Biochemist: The target is a DinB superfamily protein from Planctomycetota, and the binder is a 64-residue minibinder.
Target sequence: MAASAKRSLDFHTSDEVVAEIQRLRSGGYSRTKNWNLTQVCEHLTATMSGGMDGFGFRLPWILRATIIKWIFNRMLKTRKMSSGPTMDRLKPKSDGADDDDAIIDACIATIERAHAFQGPIEKYPFLNELKVEDWQQFMWMHAGHHLGFLIPKEANVESV
Starting binder sequence: QEETEDYRRILAYLAKQAKRVLNEGPGDASPDELTTLRSSYRYLISISSDSDDDDDDDDDFFFI

Structure prediction before any mutation:
């Protein structure tokens, strides 16, 4: 049993997300679930790219207008995400044995693109309307959710 | 082509969230939000298996 619990990471800016990725990469980490840092980065890249470039699918209008809208509004209000199964199409493709700096660097570049993205978010699968500022907050919250399963080996070492 | 399994997982998750909020109290949900949640829950159980997945938390946000 991994005694270290998932961390609660509440990122409000892209810089915070990037700094944590760099901290984990440079300082090493252990994981409390299956994905290593590279796999987390693959998933974050797919999610952010999908929001900016289009996912190519959309859930039914009635769900987007009702239950999903309520869930997203509550997540913004509370800053808490809950766990659930990942869609197969968004799962990382690497095997999680070793970290890959190229994949991690691509994720960082995508985070910077998402930070600079001015919208609009078109045809988001889960919502009828989504302001780019809210989408960015969802992306930072999403990053905190997944990065929180990785525990830095030197968590109390001097922060950068 | 058939993304039925991903779709089914999303529906089950949504039903679970609606049930949890309705059972645990809405917090600060407005009356309109509560009406929406009850309607959505009723719809979801009418079109999906209502077996709860009480396991297999991948610790991911599967809406994405």
């Amino acid at each position: 049993m991994a005694a270290s619990a998932k961390r609660s990471l509440d990122f409000h800016t892209s810089d915070e997300v990037v700094a944590e990725i760099q901290r984990l990469r440079s300082g090493g980490y252990s994981r409390t679930k299956n994905w290593n840092l590279t796999q987390v980065c693959e998933h974050l890249t797919a999610t952010m790219s999908g929001g900016m470039d289009g996912f190519g699918f959309r859930l039914p209008w009635i769900l987007r207008a009702t239950i999903i809208k309520w869930i997203f509004n509550r997540m913004l209000k509370t800053r808490k995400m809950s766990s659930g199964p990942t869609m197969d199409r968004l799962k990382p493709k690497s095997d999680g044995a070793d970290d890959d700096d190229a994949i991690i660097d691509a994720c960082i570049a995508t985070i910077e693109r998402a930070h600079a993205f001015q919208g609009p978010i078109e045809k988001y699968p889960f919502l009828n309307e989504l302001k780019v500022e809210d989408w960015q907050q969802f992306m930072w919250m999403h990053a905190g959710h997944h990065l929180g399963f990785l525990i830095p080996k030197e968590a109390n070492v001097e922060s950068v | 082509q058939e993304e039925t399994e991903d779709y089914r997982r999303i529906l089950a998750y949504l039903a679970k969230q609606a049930k949890r909020v309705l059972n645990e109290g809405p917090g600060d949900a407005s009356p309109d939000e509560l009406t929406t949640l009850r309607s959505s829950y009723r719809y979801l159980i009418s079109i999906s298996s209502d077996s709860d997945d009480d396991d297999d938390d991948d610790d991911d946000f599967f809406f994405i």
All the structures and outcomes we discuss are computed predictions; none has been measured at the bench. The first variant is p.Tyr13Trp/Leu44Arg, with one replacement in each binder helix. How does it fare against the starting design?

Structural biologist: It is predicted to be deleterious, so the starting design remains the running best. Neither sequence gives a pose reliable enough to compare contacts, so the structures don't explain the result. A reasonable inference is that arginine at 44 gives up a greasy side chain for a charged one, but the tryptophan came with it and the two effects can't be separated.

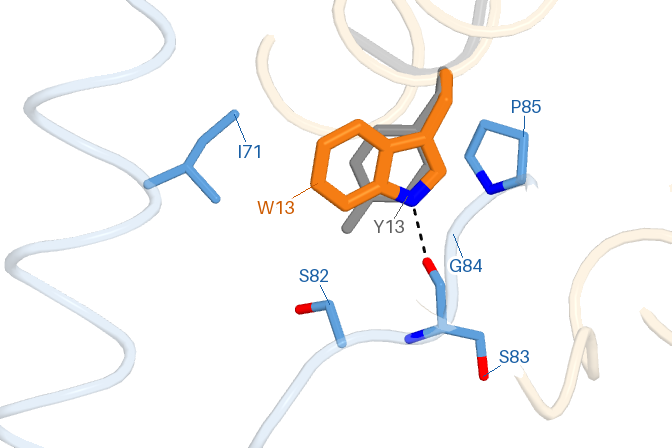
Close-up of p.Tyr13Trp, with the old side chain in gray, the new one in orange and target residues Ile71, Ser82, Ser83, Gly84 and Pro85 in blue. Here and below, any dashes link polar atoms that lie close in one sampled model; a bond that most other predictions lack is treated as absent in the text.

Biochemist: Now p.Leu11Tyr alone, in the first binder helix. Leucine is already hydrophobic, so what does an aromatic ring with a hydroxyl do there?

Structural biologist: This replacement is computed to be favorable, and Tyr11 is carried forward. The starting design has no dependable pose, so Leu11's old contacts are unknown. In the variant, Tyr11 lies against target Pro60, in a loop, and Leu63, in a helix. Probably the broad ring covers these two nonpolar residues well.

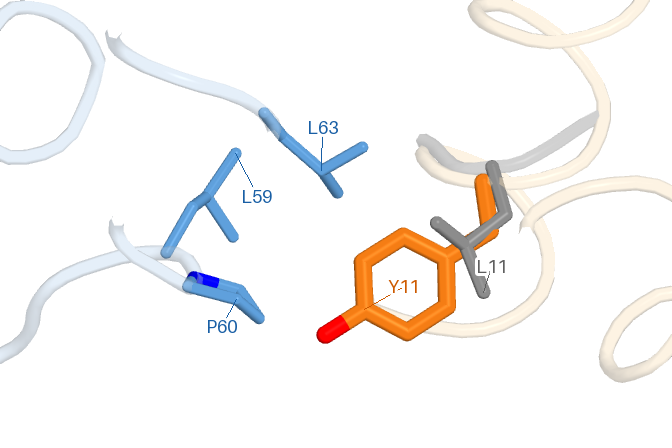
Close-up of p.Leu11Tyr with target residues Leu59, Pro60 and Leu63.

Biochemist: The next variant has four replacements: p.Val21Ile/Leu37Ile/Asp59Tyr/Ile64Val. Positions 21 and 37 are in helices 1 and 2, while 59 and 64 are in the C-terminal loop.

Structural biologist: Together they are predicted to be beneficial, and all four are kept. Ile21 stays against target Trp70, as Val21 did, and Ile37 adds Trp70 to its existing contact with Ile67. Tyr59 sits only loosely near Lys33, while Val64 trades Phe72, Met75 and Phe138 for Phe126. Elsewhere, binder Pro26 and Glu33 now rest on Trp70, and Asp28 forms a salt bridge with Arg74. Tyr13 loses a hydrogen bond to Ser82, and Phe62 leaves Gly84. The fuller cover over Trp70 may account for the gain, but no single replacement can claim it.

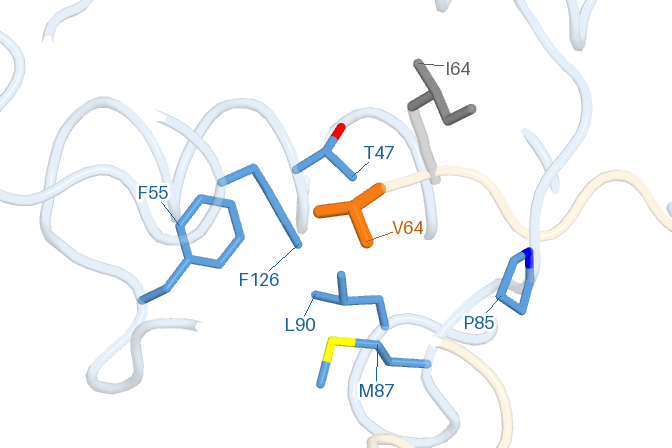
Close-up of p.Ile64Val, the old binder laid onto the new pose, with target residues Thr47, Phe55, Pro85, Met87, Leu90 and Phe126.

Biochemist: Two glycines come next, p.Thr36Gly/Asp60Gly. One is in helix 2, where glycine usually costs helix stability; the other is in the C-terminal loop.

Structural biologist: The pair is computed to be favorable, and both glycines join the running best. Thr36 had been touching target Thr66, and Gly36 mostly gives that up. In the loop, Asp60 made only slight contact with Gly84, whereas Gly60 pairs backbone to backbone with Gly84 and also makes a backbone hydrogen bond to Thr86. Neighboring Tyr59 now reaches Lys33 and Trp35, and its backbone bonds to His145. The likely reason is that a residue without a side chain lets the loop come close, though the two glycines were not tried apart.

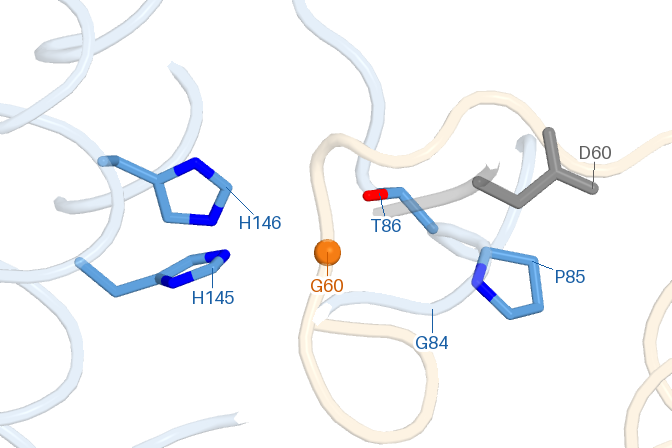
Close-up of p.Asp60Gly, the old binder laid onto the new pose, with target residues Gly84, Pro85, Thr86, His145 and His146.

Biochemist: Consider p.Glu3Leu/Asp57Glu, which swaps a charge for a hydrophobe near the N-terminus and lengthens an acidic side chain in the C-terminal loop.

Structural biologist: The variant is predicted to be neutral, so Glu3 and Asp57 stay. Position 3 has no lasting target contact with either residue. Asp57 rests on target Pro85, and Glu57 loses that contact. Perhaps the contact matters little to the prediction, unless the leucine compensates in some way the contacts don't show.

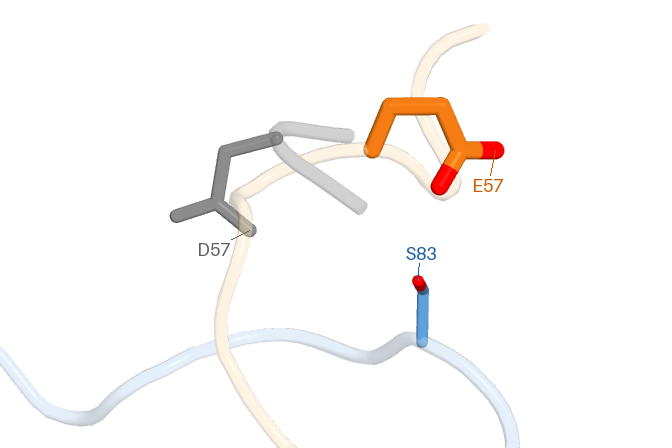
Close-up of p.Asp57Glu, the old binder laid onto the new pose, with target residue Ser83.

Biochemist: What about p.Arg9Thr/Tyr59Asp? Arg9 in helix 1 has a salt bridge with target Asp88, and Tyr59 has that set of loop contacts.

Structural biologist: No real change is predicted, and the running best stands. Thr9 drops the salt bridge and settles on Pro85. Asp59 keeps Lys33 but loses Asn34, Trp35, Phe149 and the backbone bond to His145. Binder Tyr7 also leaves Phe57. Perhaps these contacts lie at an exposed edge where they add little, but the contacts alone can't settle it.

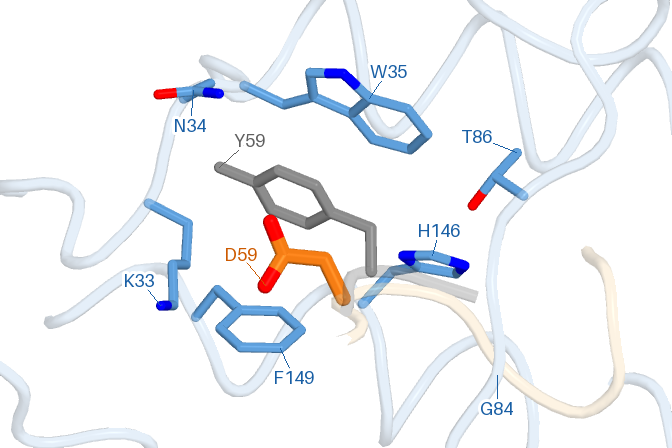
Close-up of p.Tyr59Asp with target residues Lys33, Asn34, Trp35, Gly84, Thr86, His146 and Phe149.

Biochemist: Then p.Tyr11Met/Ser40Gly. Methionine is flexible and greasy; glycine removes the Ser40 side chain from helix 2.

Structural biologist: Its effect is computed to be negligible, and neither replacement is adopted. Met11 keeps target Leu63 but not Pro60. Ser40 had bonded to Thr66 and rested on Ile67; Gly40 only grazes that surface. Binder Leu14 shifts from Ile67 to Leu63, while Ala18 moves onto Ile67. That rearrangement may offset the losses, which include Tyr7 on Phe57 and Phe63 on Pro85.

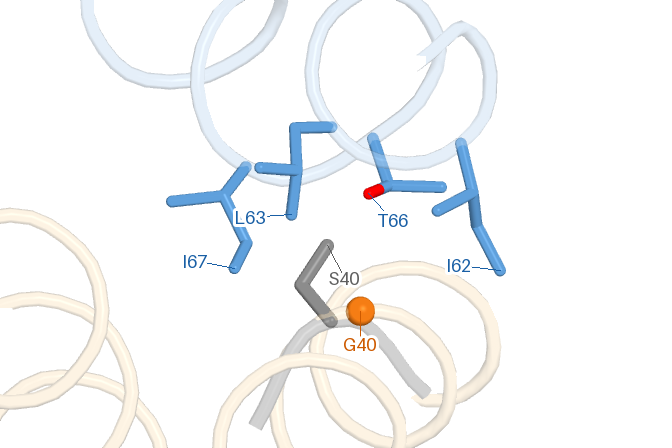
Close-up of p.Ser40Gly with target residues Ile62, Leu63, Thr66 and Ile67.

Biochemist: Glutamate at 57 returns with a different partner in p.Ser39Arg/Asp57Glu. Ser39 is in helix 2.

Structural biologist: Again the outcome is predicted to be neutral, and the running best is unchanged. Ser39 had only a marginal contact with target Ile62, and Arg39 has no stable one. Glu57 leaves Pro85 and hovers near Ser83. With so little contact at 39 to begin with, a small effect is unsurprising.

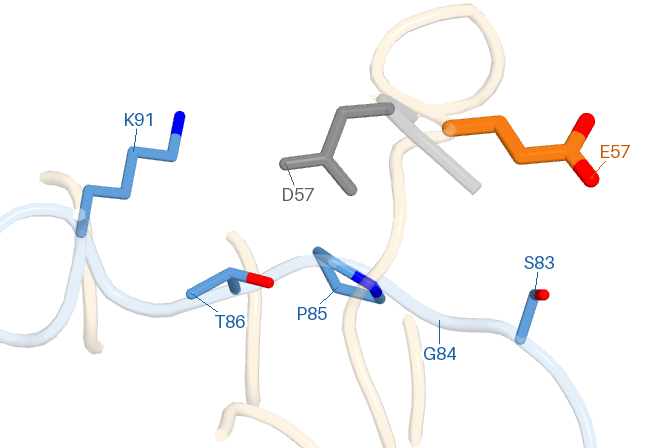
Close-up of p.Asp57Glu with target residues Ser83, Gly84, Pro85, Thr86 and Lys91.

Biochemist: Position 57 can also be tested by itself: p.Asp57Val removes the charge.

Structural biologist: That, too, is computed to make no appreciable difference, so Asp57 remains. Val57 sits loosely by target Gly84 and Pro85. Tyr59 loses Trp35 and its backbone bond to His145, and Phe61 loses Met75. As a lone replacement, it suggests that a negative charge at 57 isn't needed.

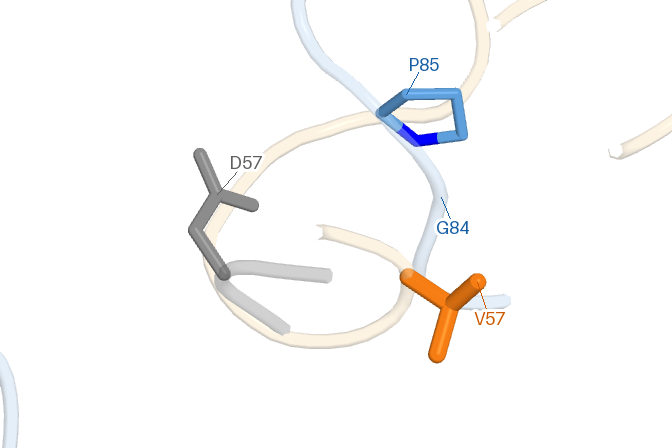
Close-up of p.Asp57Val, the old binder laid onto the new pose, with target residues Gly84 and Pro85.

Biochemist: A broader variant is p.Tyr13Phe/Glu33Gly/Asp57Arg/Phe63Tyr, spanning both helices and the C-terminal loop.

Structural biologist: It is predicted to be strongly deleterious, and all four replacements are dropped. Phe13 still covers target Pro85 and adds Gly84. Gly33 loses Trp70, and Arg57 loses Pro85. Phe63 had paired with Pro85 and Met87 through its backbone; Tyr63 instead lies on Met75. The salt bridge from Arg9 to Asp88 goes as well, along with Ile10 on Leu59 and Phe62 on Ile68. The combined loss of contacts plausibly explains the drop, but it can't be pinned on one position.

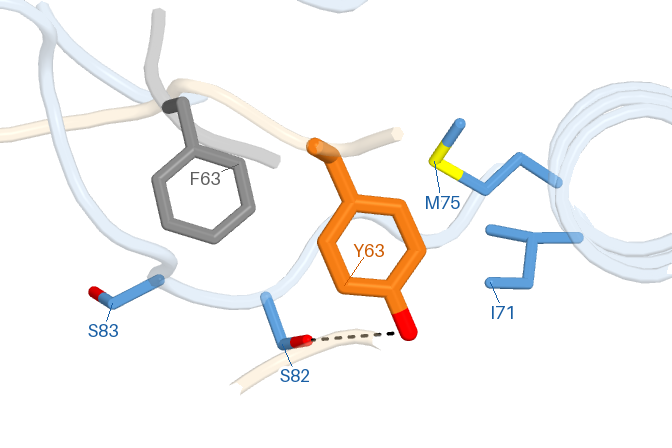
Close-up of p.Phe63Tyr, the old binder laid onto the new pose, with target residues Ile71, Met75, Ser82 and Ser83.

Biochemist: How about p.Ala18Leu/Pro26Met? Ala18 is in helix 1, lightly touching target Ile67, and Pro26 is in the loop between the helices, against Trp70.

Structural biologist: This pair is computed to be highly unfavorable, and Ala18 and Pro26 are retained. The variant has no trustworthy pose, so its new contacts can't be read. One possibility is that leucine is too bulky where alanine fits; another is that methionine lacks proline's rigidity in the loop. The pair doesn't tell us which matters.

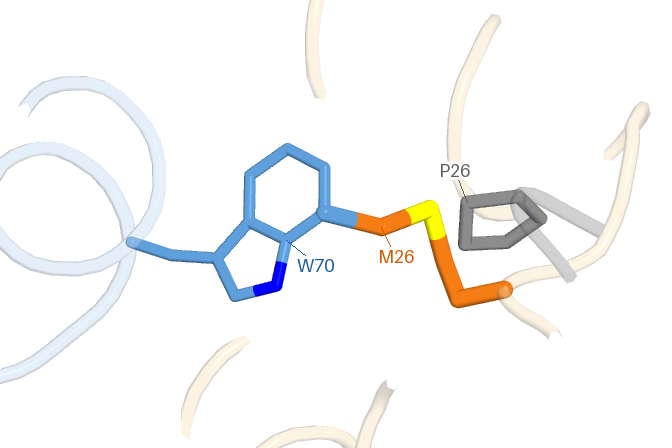
Close-up of p.Pro26Met with target residue Trp70.

Biochemist: Next is p.Phe63Val, a single replacement that shrinks an aromatic side chain in the C-terminal loop.

Structural biologist: Little change is predicted, so Phe63 stays. Val63 gives up the backbone pairing and packing with target Pro85 and Met87, and takes up Phe126. Ile10 also leaves Leu59, Phe62 leaves Ile68 and Val64 leaves His142. Valine is still hydrophobic, which may be enough for this greasy surface.

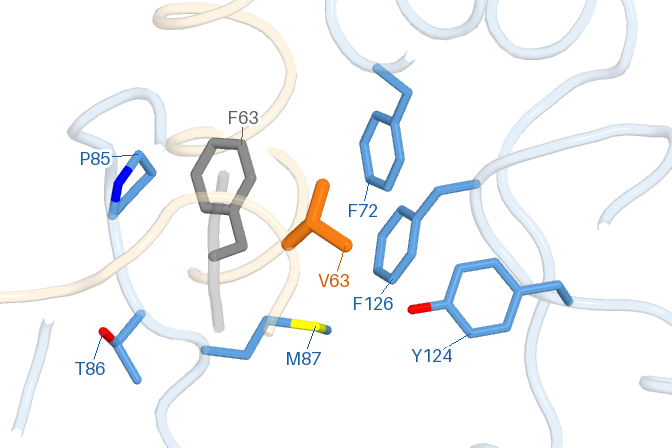
Close-up of p.Phe63Val with target residues Phe72, Pro85, Thr86, Met87, Tyr124 and Phe126.

Biochemist: In helix 1, Asp6 sits close to target Asp88, two like charges. What does p.Asp6Asn do there?

Structural biologist: The replacement is computed to be neutral, and Asp6 is kept. Asn6 still lies on Met87 and Asp88 and still bonds to the backbone of Asp88. It gains a hydrogen bond to Asp88 itself but loses the one to the backbone of Arg89, and Phe63 leaves Met87. Removing the like charge may be balanced by that lost bond.

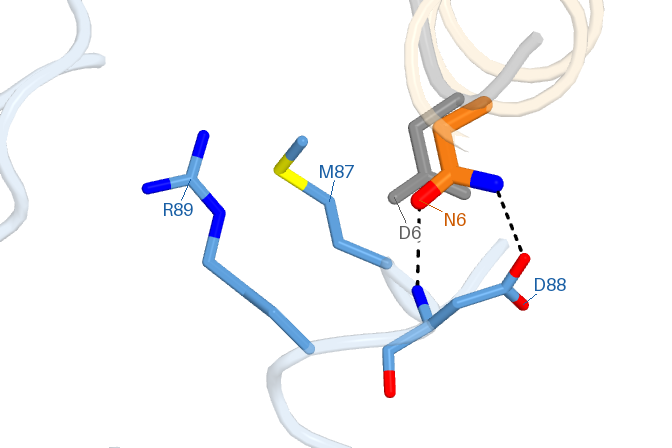
Close-up of p.Asp6Asn with target residues Met87, Asp88 and Arg89.

Biochemist: Another four-part variant: p.Leu14Phe/Asp58Tyr/Gly60Ser/Val64His. Leu14 is in helix 1, the rest in the C-terminal loop.

Structural biologist: Overall it is predicted to be neutral, and none of the four is carried forward. Phe14 keeps target Ile68 and exchanges Ile67 for Ile71. Tyr58 loses a salt bridge with Lys33, Ser60 loses the backbone bonds to Gly84 and Thr86, and His64 loses Thr47, His142 and a backbone bond to His146. The contacts suggest a worse result than the one predicted, and they don't explain the difference.

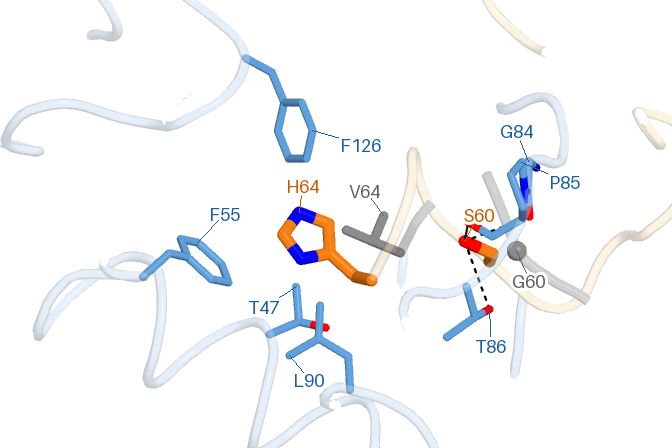
Close-up of p.Val64His and p.Gly60Ser with target residues Thr47, Phe55, Gly84, Pro85, Thr86, Leu90 and Phe126.

Biochemist: Charges go in at two positions in p.Ser40Asp/Tyr59Arg, one in helix 2 and one in the loop.

Structural biologist: The variant is predicted to be deleterious, and the running best holds. Asp40 keeps target Thr66 and Ile67, adding Leu63 and a bond to the backbone of Ile67. Arg59 keeps Trp35 but loses Lys33, Asn34 and Phe149. Tyr43 also leaves Pro60 and Ile62. Likely contributors are a charge set among nonpolar residues at 40 and a positive charge near Lys33 at 59, but they were tried only together.

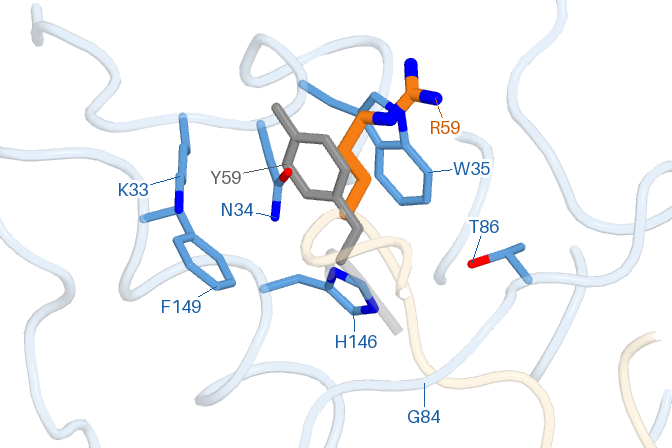
Close-up of p.Tyr59Arg with target residues Lys33, Asn34, Trp35, Gly84, Thr86, His146 and Phe149.

Biochemist: Consider p.Tyr13Arg/Gly25Leu. Tyr13 rests on target Pro85; Gly25, in the loop between the helices, has no lasting contact.

Structural biologist: This one is computed to be favorable, and both replacements enter the running best. Arg13 leaves Pro85 and its side chain bonds to the backbone of Ser83. Leu25 makes no stable target contact. Ile21 gains Ile67, while Tyr59 loses Lys33, Trp35 and His145. The new polar bond at 13 may help, though Leu25 could contribute by steadying the binder itself.

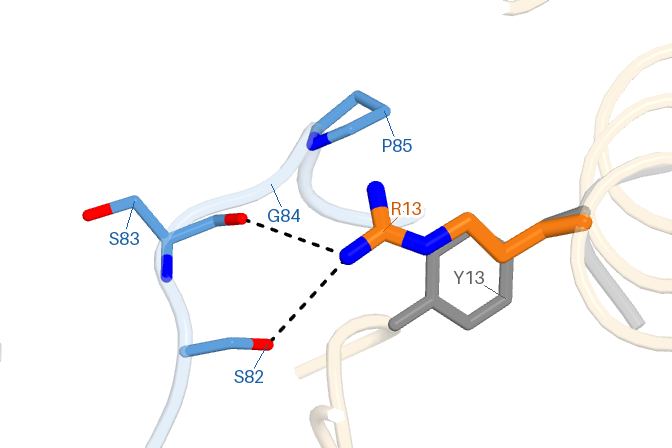
Close-up of p.Tyr13Arg with target residues Ser82, Ser83, Gly84 and Pro85.

Biochemist: Which design is the best overall?

Structural biologist: It is this last variant, predicted to be far better than the starting design and, unlike it, to have a confident pose.
Final binder sequence: QEETEDYRRIYARLAKQAKRILNELPGDASPDELTGIRSSYRYLISISSDSDDDDDDDYGFFFV

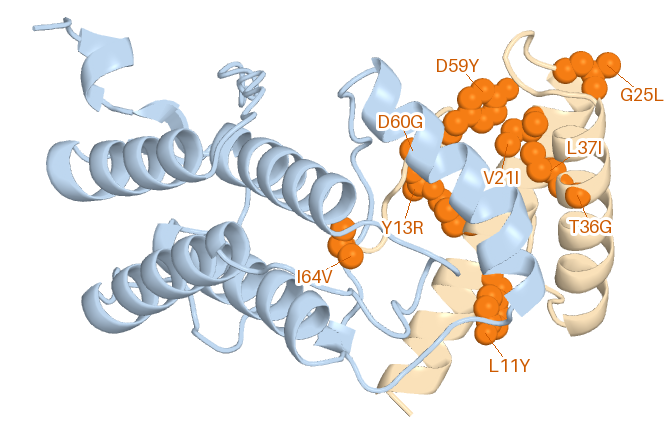
The whole final complex, with the target in pale blue, the binder in pale orange and the side chains that differ from the start as orange spheres.

Biochemist: So what does this target want from a binder?

Structural biologist: The predictions favor a mostly hydrophobic face with a few polar contacts at its rim. In the helices, Tyr11, Leu14, Ile21, Ile37, Tyr43 and Leu44 cover target Pro60, Leu63, Ile67, Ile68 and Trp70. Tyrosine at 11 is predicted to beat leucine, though methionine came out level alongside Ser40Gly. Pro26, Ala29 and Glu33 complete the cover over Trp70. In the C-terminal loop, Phe61, Phe63 and Val64 meet Phe72, Met75, Phe126 and Phe138; valine is tolerated at 63.

Biochemist: And the polar positions?

Structural biologist: In the final model, Glu3 pairs with Arg89, Arg9 with Asp88 and Asp28 with Arg74, yet losing Arg9's salt bridge in a pair changed little. Arginine at 13 appears in a favorable pair, whereas tryptophan and phenylalanine there appear only in unfavorable combinations. Small residues suit 40 and 60, and position 57 tolerates glutamate or valine.

Biochemist: What should a designer avoid?

Structural biologist: The predictions advise caution with arginine at 44, aspartate at 40 paired with arginine at 59, and changing Ala18 and Pro26 together. Each warning comes from a combination, so single replacements would be needed to find the cause.